Mutants of a minibinder against a bacterial cyclic nucleotide-binding domain-containing protein

The target was a bacterial cyclic nucleotide-binding domain-containing protein.

Target sequence: MYIQQTDLFKGMDKDFLKQVMDITMKESHEEGEFLFHEGDSAIYSYVLLKGRINVTIGEIGHVVFVVSRPGEAFGWSSLTDRDVYSAAAECREPTRLLKMDRDQFKKILDKDPANGFIFFKRLAGSLGSRLIQSYKQISAASQAGISPSFGTGQTLKSGVNE

Starting binder sequence: PSEEEKRQERIYKEANVKHDEMEAELEAKKAAKKAAGEGSEEAYQALDKEFLLDYFLYLQELSKQ

Here is the predicted structure of the unmutated complex.
């Protein structure tokens, strides 16, 4: 997992991971299920175990990001002081994930500032990469006269080194 | 795609296979607990947490290669 989909728990010790897993719920979801909608209260964060999630915005559901790699976190941007989700998340196939309460997770990080620093540093890096990707899509679309398409993978990721 | 992106794709395909193998073992453990009369929500959640920890430790080791 690289660039936009950093494993936020990479390199953290077993004791820390155990504390995190103690507050998680393993869930299974069907194709077509929504985990959350844009504007919903951002109570939970998620990590994908298996499956494919479309992250969408707007009434017509523009796909801005695809969560498809094991260990990839999503819904974590809500930990940056936002109270609501900024996008919707829809299962595009049968999905296995873990779900954790953001407030319970923050309590773990508050007790462990070293791991908290590493976690939020990684979160900042992941969000920064997403922002840079958005700039590239906007810039490319302006030059080509094409509407930007964020996180789809179809135009930007298929063999183009930008 | 970059060489790193190709490497990550291969690793994640391997992780999906491992996930399915570990999930089958998890479900077998839950079935055994139920058959032994030890199937409780607490027991199943404990098995889930062991699975999650083991899988993430596996992912960490896998990503080093």
């Amino acid at each position: 997992m690289y660039i936009q989909q950093t494993d936020l728990f990479k390199g953290m010790d077993k004791d820390f991971l155990k504390q995190v897993m103690d507050i998680t719920m393993k869930e299974s979801h069907e194709e077509g299920e929504f985990l959350f909608h844009e504007g919903d209260s951002a109570i939970y964060s998620y990590v994908l175990l298996k499956g494919r999630i479309n992250v969408t915005i707007g009434e017509i559901g523009h796909v801005v990001f695809v969560v498809s790699r094991p260990g990839e976190a999503f819904g974590w941007s809500s930990l940056t002081d936002r109270d609501v989700y900024s996008a919707a998340a829809e299962c595009r196939e049968p999905t296995r994930l873990l779900k954790m309460d953001r407030d319970q997770f923050k309590k773990i990080l508050d007790k462990d500032p070293a791991n908290g620093f590493i976690f939020f540093k990684r979160l900042a890096g992941s969000l920064g990469s997403r922002l840079i990707q958005s700039y590239k899509q906007i810039s490319a679309a302006s030059q080509a006269g094409i509407s930007p398409s964020f996180g789809t993978g179809q135009t930007l990721k298929s063999g183009v080194n930008e | 795609p970059s060489e790193e992106e190709k490497r990550q794709e291969r690793i994640y395909k391997e992780a999906n296979v491992k996930h399915d193998e570990m999930e089958a073992e998890l479900e077998a453990k839950k079935a055994a607990k139920k058959a032994a009369g030890e199937g409780s929500e607490e027991a199943y959640q404990a098995l889930d947490k062991e699975f999650l920890l083991d899988y993430f430790l596996y992912l960490q080791e896998l990503s080093k290669q």

All structures and outcomes here were predicted by computer, and none was checked by experiment.

The first mutant carried Phe56→Met, and its complex with the target was predicted to form more readily than that of the starting design. Phe56, in the binder's second helix, had rested against the target's Met21, Val47, Leu49, Gly71 and Leu98. Methionine kept Met21 and Val47, gave up the others and reached the target's Phe9. Both side chains are hydrophobic, but a flexible chain may have fitted this nonpolar patch better than a rigid ring. This mutant became the running best.

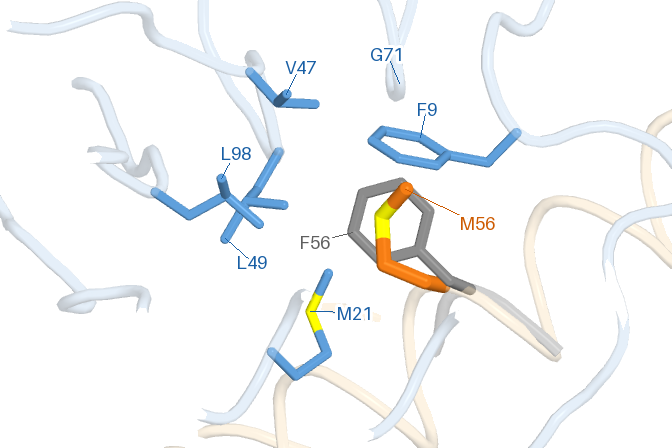
Phe56→Met, with the old side chain in gray, the new one in orange, and target residues Phe9, Met21, Val47, Leu49, Gly71 and Leu98 in blue. In every panel, a dashed line is a polar contact in that particular model; the description keeps to bonds found in a majority of the models.

The modeled complex suggested that Gln60→Gly left binding about level with the running best. Gln60, a helical turn beyond Met56, had hydrogen bonded to the backbone of the target's Phe9, whereas glycine only grazed the target's Asp7 and Lys10. Elsewhere, the binder's Gln8 and Ile11 met the target's Arg69, and its Ser63 met Lys10, which may have offset the loss. The mutation was not kept.

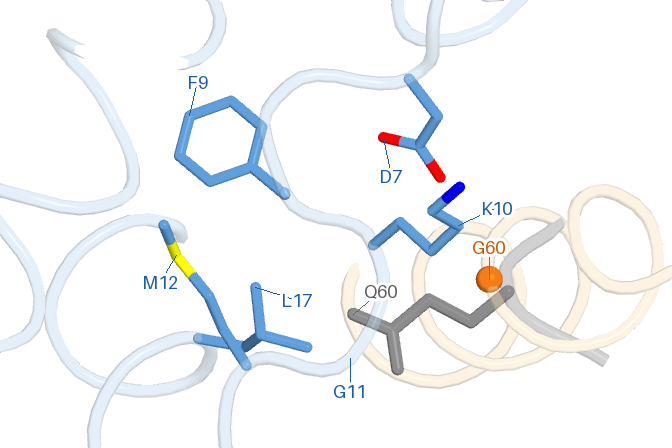
Gln60→Gly, with target residues including Asp7, Phe9 and Lys10.

Swapping in Glu9→Lys gave a stronger predicted binder. Glu9, in the first helix, had hydrogen bonded to the target's Tyr2, while lysine found no lasting partner, so its own contacts did not explain the gain. The effect may have been indirect, since the binder's Tyr12 left the target's Arg52 and Glu93 to lie against Arg69 and hydrogen bond with it. Lys9 joined Met56 in the running best.

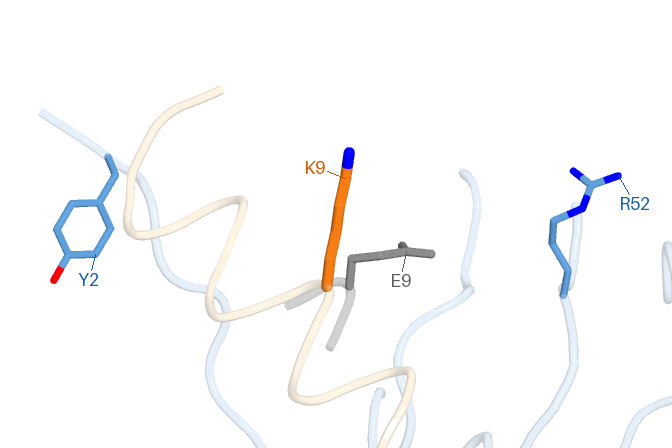
Glu9→Lys, with target residues Tyr2 and Arg52.

Upon His19→Glu + Asp48→Glu, the complex was predicted to form far less readily. His19, in the first helix, had leaned on the target's Lys50 and Arg96. Glutamate kept only Arg96, forming a salt bridge, and the binder's Asp20 also bridged to Arg96 while losing its packing against Lys50. In the second helix, Asp48 had lain against the target's Lys26, which the longer glutamate hardly reached. New salt bridges were thus no guarantee of improvement, although neither mutation could be blamed alone. Both were dropped.

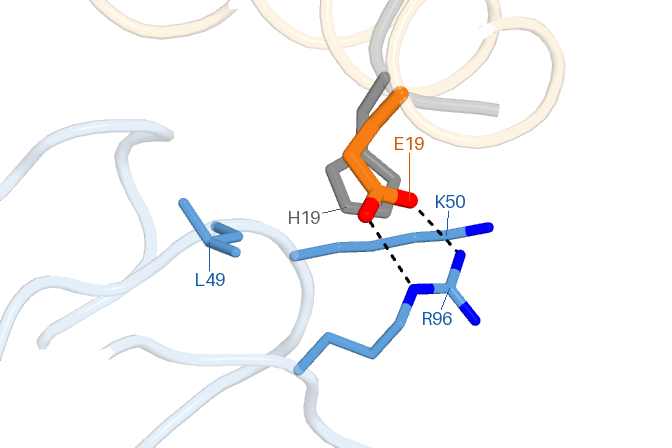
His19→Glu, with target residues Leu49, Lys50 and Arg96.

Modeling indicated that Glu4→Lys made little difference to binding. Near the binder's amino terminus, glutamate and lysine alike only brushed the target's Gln4, so the reversed charge probably lay too far out to matter. The running best kept Glu4.

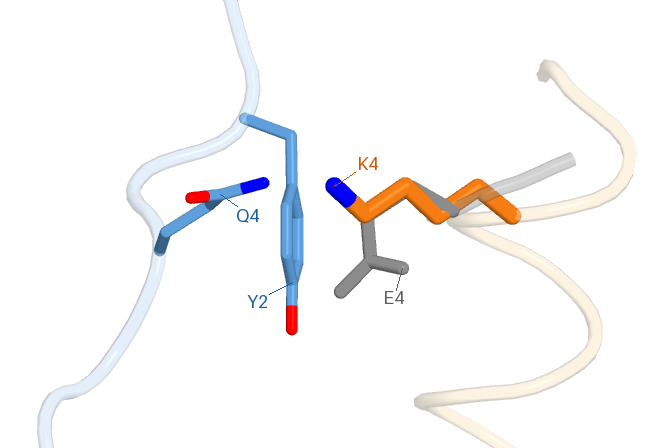
Glu4→Lys, with target residues Tyr2 and Gln4.

With Tyr12→Thr + Leu52→Ala swapped in, the binder came out stronger in the prediction. In the first helix, threonine retained tyrosine's contact with the target's Pro70 but lost the packing and hydrogen bond with Arg69. In the second, alanine retained leucine's contacts with the target's Met21 and Leu98 but released Lys26 and Leu49. The binder's Met56 also settled against the target's Gly71. Smaller side chains may have let the helices seat more comfortably, though the share of each mutation was unknown. Both entered the running best alongside Lys9 and Met56.

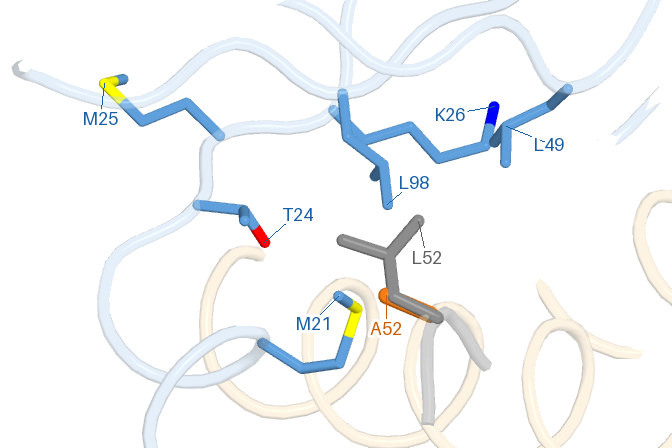
Leu52→Ala, with target residues including Met21, Lys26, Leu49 and Leu98.

After Thr12→Asp, the complex was expected to form about as readily as before. Aspartate stayed against the target's Pro70 and added packing and a salt bridge with Arg69. Surface ion pairs often yield little because both charges must give up some contact with water, and that may have applied here. Thr12 stayed.

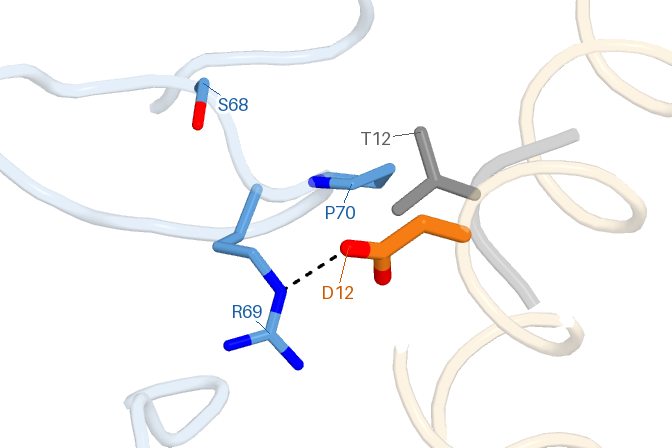
Thr12→Asp, with target residues Ser68, Arg69 and Pro70.

Tried on the updated running best, Gln60→Gly again left modeled binding essentially unchanged. The hydrogen bond to the backbone of the target's Phe9 disappeared and glycine made no persistent contact, but the binder's Met56 now touched Phe9. The same result in two backgrounds suggested that this hydrogen bond was dispensable. With no gain from its removal, Gln60 remained.

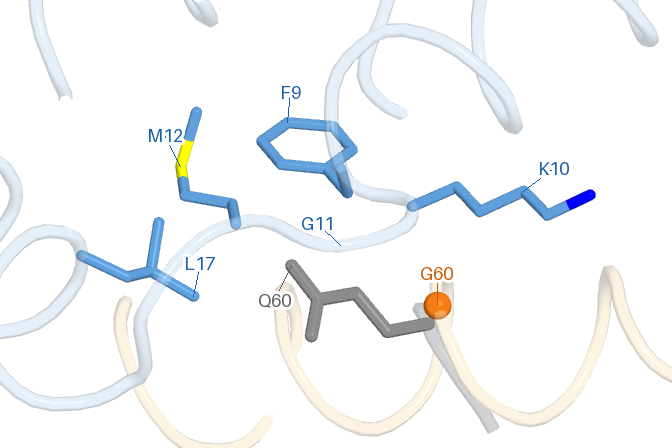
Gln60→Gly, with target residues Phe9, Lys10, Gly11, Met12 and Leu17.

Introducing Lys49→Asn produced a mutant predicted to bind much like the running best. Lys49, in the second helix, had lain against the target's Asp22 and hydrogen bonded to its backbone. Asparagine did both as well, which suggested that a neutral hydrogen bond donor could serve as well as a charged one. The mutation was not carried forward.

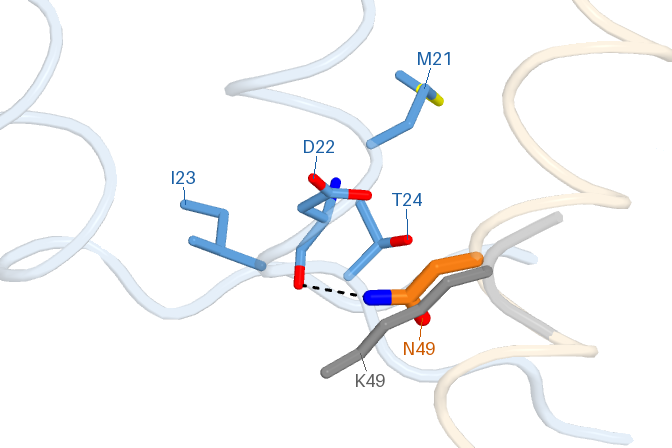
Lys49→Asn, with target residues Met21, Asp22, Ile23 and Thr24.

Upon Ala24→Lys, the computed complex formed about as readily. Neither residue at this first-helix position held a contact with the target, so the added length and charge were probably accommodated in solvent. Ala24 was retained.

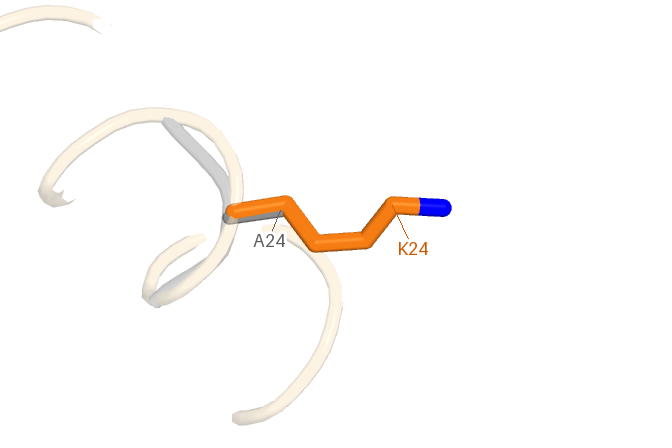
Ala24→Lys, with no target residue near enough to be drawn.

The modeled complex suggested that Leu59→Ala loosened binding relative to the running best. Leu59, toward the end of the second helix, had rested on the target's Pro70, while alanine only skimmed Pro70 and Gly71. A proline ring offers a nonpolar surface, and a methyl group was probably too short to cover it from this position. Farther away, the binder's Glu23 and Asp48 lost their packing against the target's Arg96 and Lys26, respectively. Leu59 stayed.

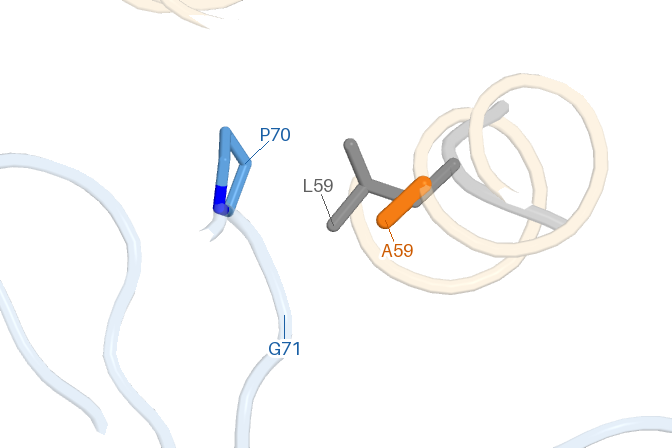
Leu59→Ala, with target residues Pro70 and Gly71.

Swapping in Ala15→Ile + Ser63→Trp gave a weaker predicted binder. Isoleucine, in the first helix, touched the target's Pro70 just as alanine had. Near the binder's carboxyl terminus, serine had brushed the target's Lys10, and tryptophan made similarly faint contact with Arg69 and Pro70. Extra bulk may have crowded this target loop, but the contacts did not clearly explain the loss or assign it to either mutation. Neither was kept.

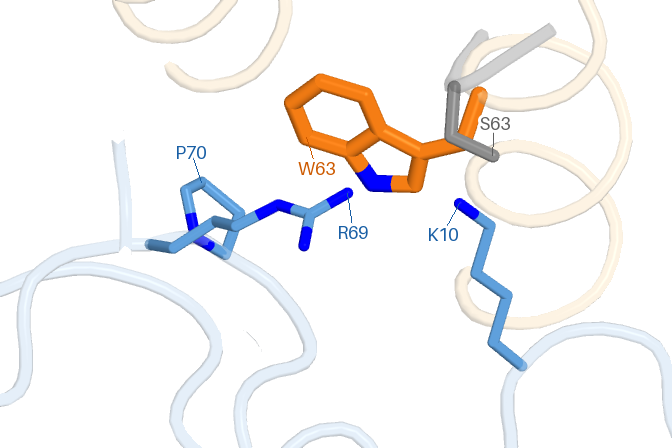
Ser63→Trp, with target residues Lys10, Arg69 and Pro70.

With Gln8→Asp, the complex was predicted to form about as readily as with the running best. Gln8, early in the first helix, had leaned on the target's Arg69. Aspartate instead lay against the target's Tyr2 and hydrogen bonded to it, apparently an even trade at the rim of the interface. Gln8 was retained.

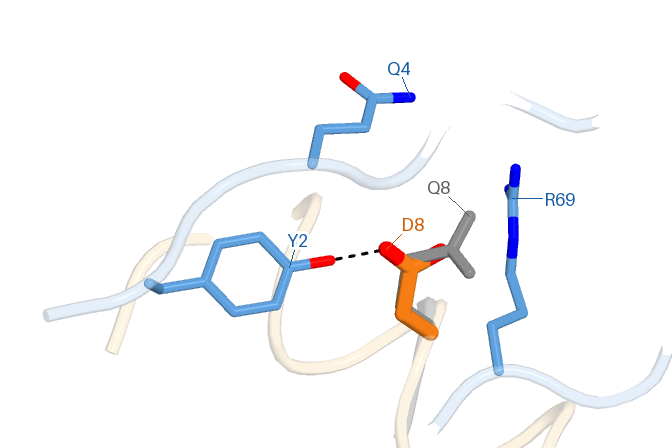
Gln8→Asp, with target residues Tyr2, Gln4 and Arg69.

According to the model, Leu57→Met did not appreciably change binding. Leu57, in the second helix, had touched the target's Lys14 and Leu17. Methionine held only Lys14, which the binder's Leu53 now also reached. Exchanging similar hydrophobic side chains seemed simply to redistribute the packing along this target helix, and Leu57 stayed.

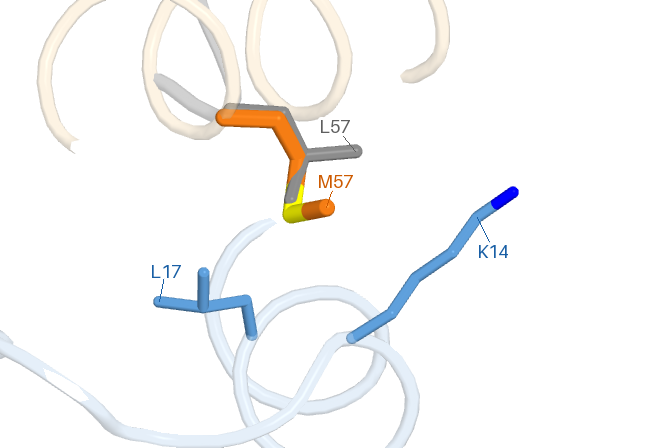
Leu57→Met, with target residues Lys14 and Leu17.

Putting in Glu4→Asp left a mutant expected to bind much like the running best. A glancing contact with the target's Tyr2 gave way to an equally faint one with Ile3. Like the earlier lysine mutant, this suggested that binder position 4 contributed little, and the mutation was set aside.

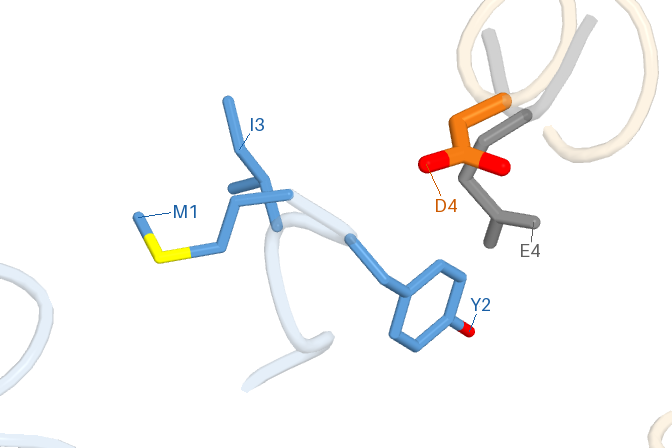
Glu4→Asp, with target residues Met1, Tyr2 and Ile3.

Upon His19→Phe + Phe51→Met, the modeled complex formed about as readily. Phe19 preserved histidine's contacts with the target's Lys50 and Arg96 and added Lys26 and Leu49. In the second helix, Met51 largely lost the contact that Phe51 had made with Lys26, and the binder's Leu26 also parted from that lysine. A gain and a loss may have canceled, or both mutations may have been neutral. A ring at binder position 19 could plausibly lie along lysine and arginine side chains better than the earlier glutamate, but neither replacement was tested alone. The running best was unchanged.

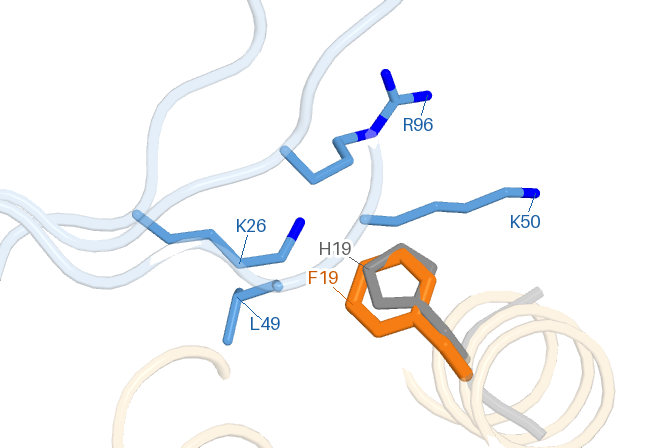
His19→Phe, with target residues Lys26, Leu49, Lys50 and Arg96.

With Glu5→Asp + Gln8→Val swapped in, predicted binding stayed close to that of the running best. Neither acid at position 5 of the first helix engaged the target consistently, and valine lay against the target's Arg69 as glutamine had. That contact apparently did not require a polar side chain. Neither mutation was carried forward.

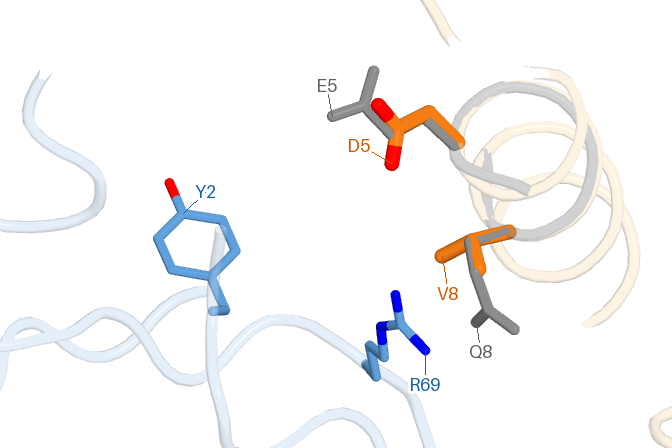
Glu5→Asp + Gln8→Val, with target residues Tyr2 and Arg69.

The best design overall carried Glu9→Lys + Tyr12→Thr + Leu52→Ala + Phe56→Met. It was predicted to bind far better than the starting design, and its interface was modeled with confidence.

Final binder sequence: PSEEEKRQKRITKEANVKHDEMEAELEAKKAAKKAAGEGSEEAYQALDKEFALDYMLYLQELSKQ

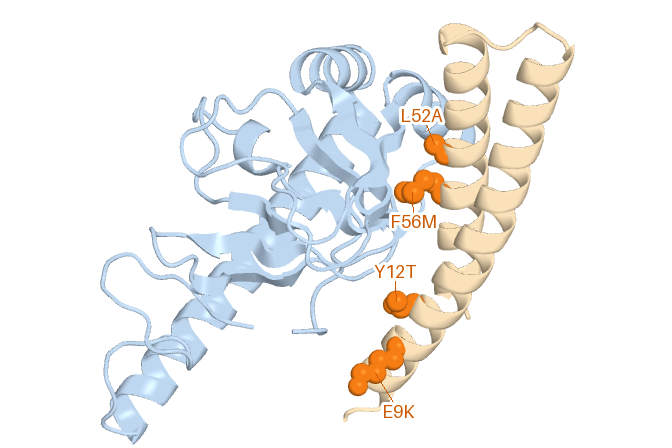
The whole final complex, with the target in pale blue, the binder in pale orange and the side chains that differ from the start as orange spheres.

The predictions favored a binder whose second helix laid hydrophobic side chains of modest size over the target's Met21, Val47, Gly71 and Leu98. Methionine was preferred to phenylalanine at binder position 56, and alanine at 52 was favored together with threonine at 12. Beside them, the binder's Leu53 and Leu57 covered the target helix around Leu17. At the target's Pro70, the predictions favored the reach of the binder's Leu59, accompanied by the small Thr12 and Ala15. Lysine was preferred to glutamate at binder position 9, despite having no lasting partner.

On the target's basic patch of Lys26, Lys50 and Arg96, the favored design placed rings at binder positions 19 and 51, salt-bridging acids at 20 and 23, and a short aspartate at 48, although none of these was varied alone. Binder position 49 accepted either hydrogen bond donor tried, and positions 4, 5, 8, 24 and 60 tolerated their mutations without benefit. The changes to avoid, by these predictions, were trimming Leu59 to alanine, adding bulk at 15 and 63 together, and above all placing glutamate at both 19 and 48.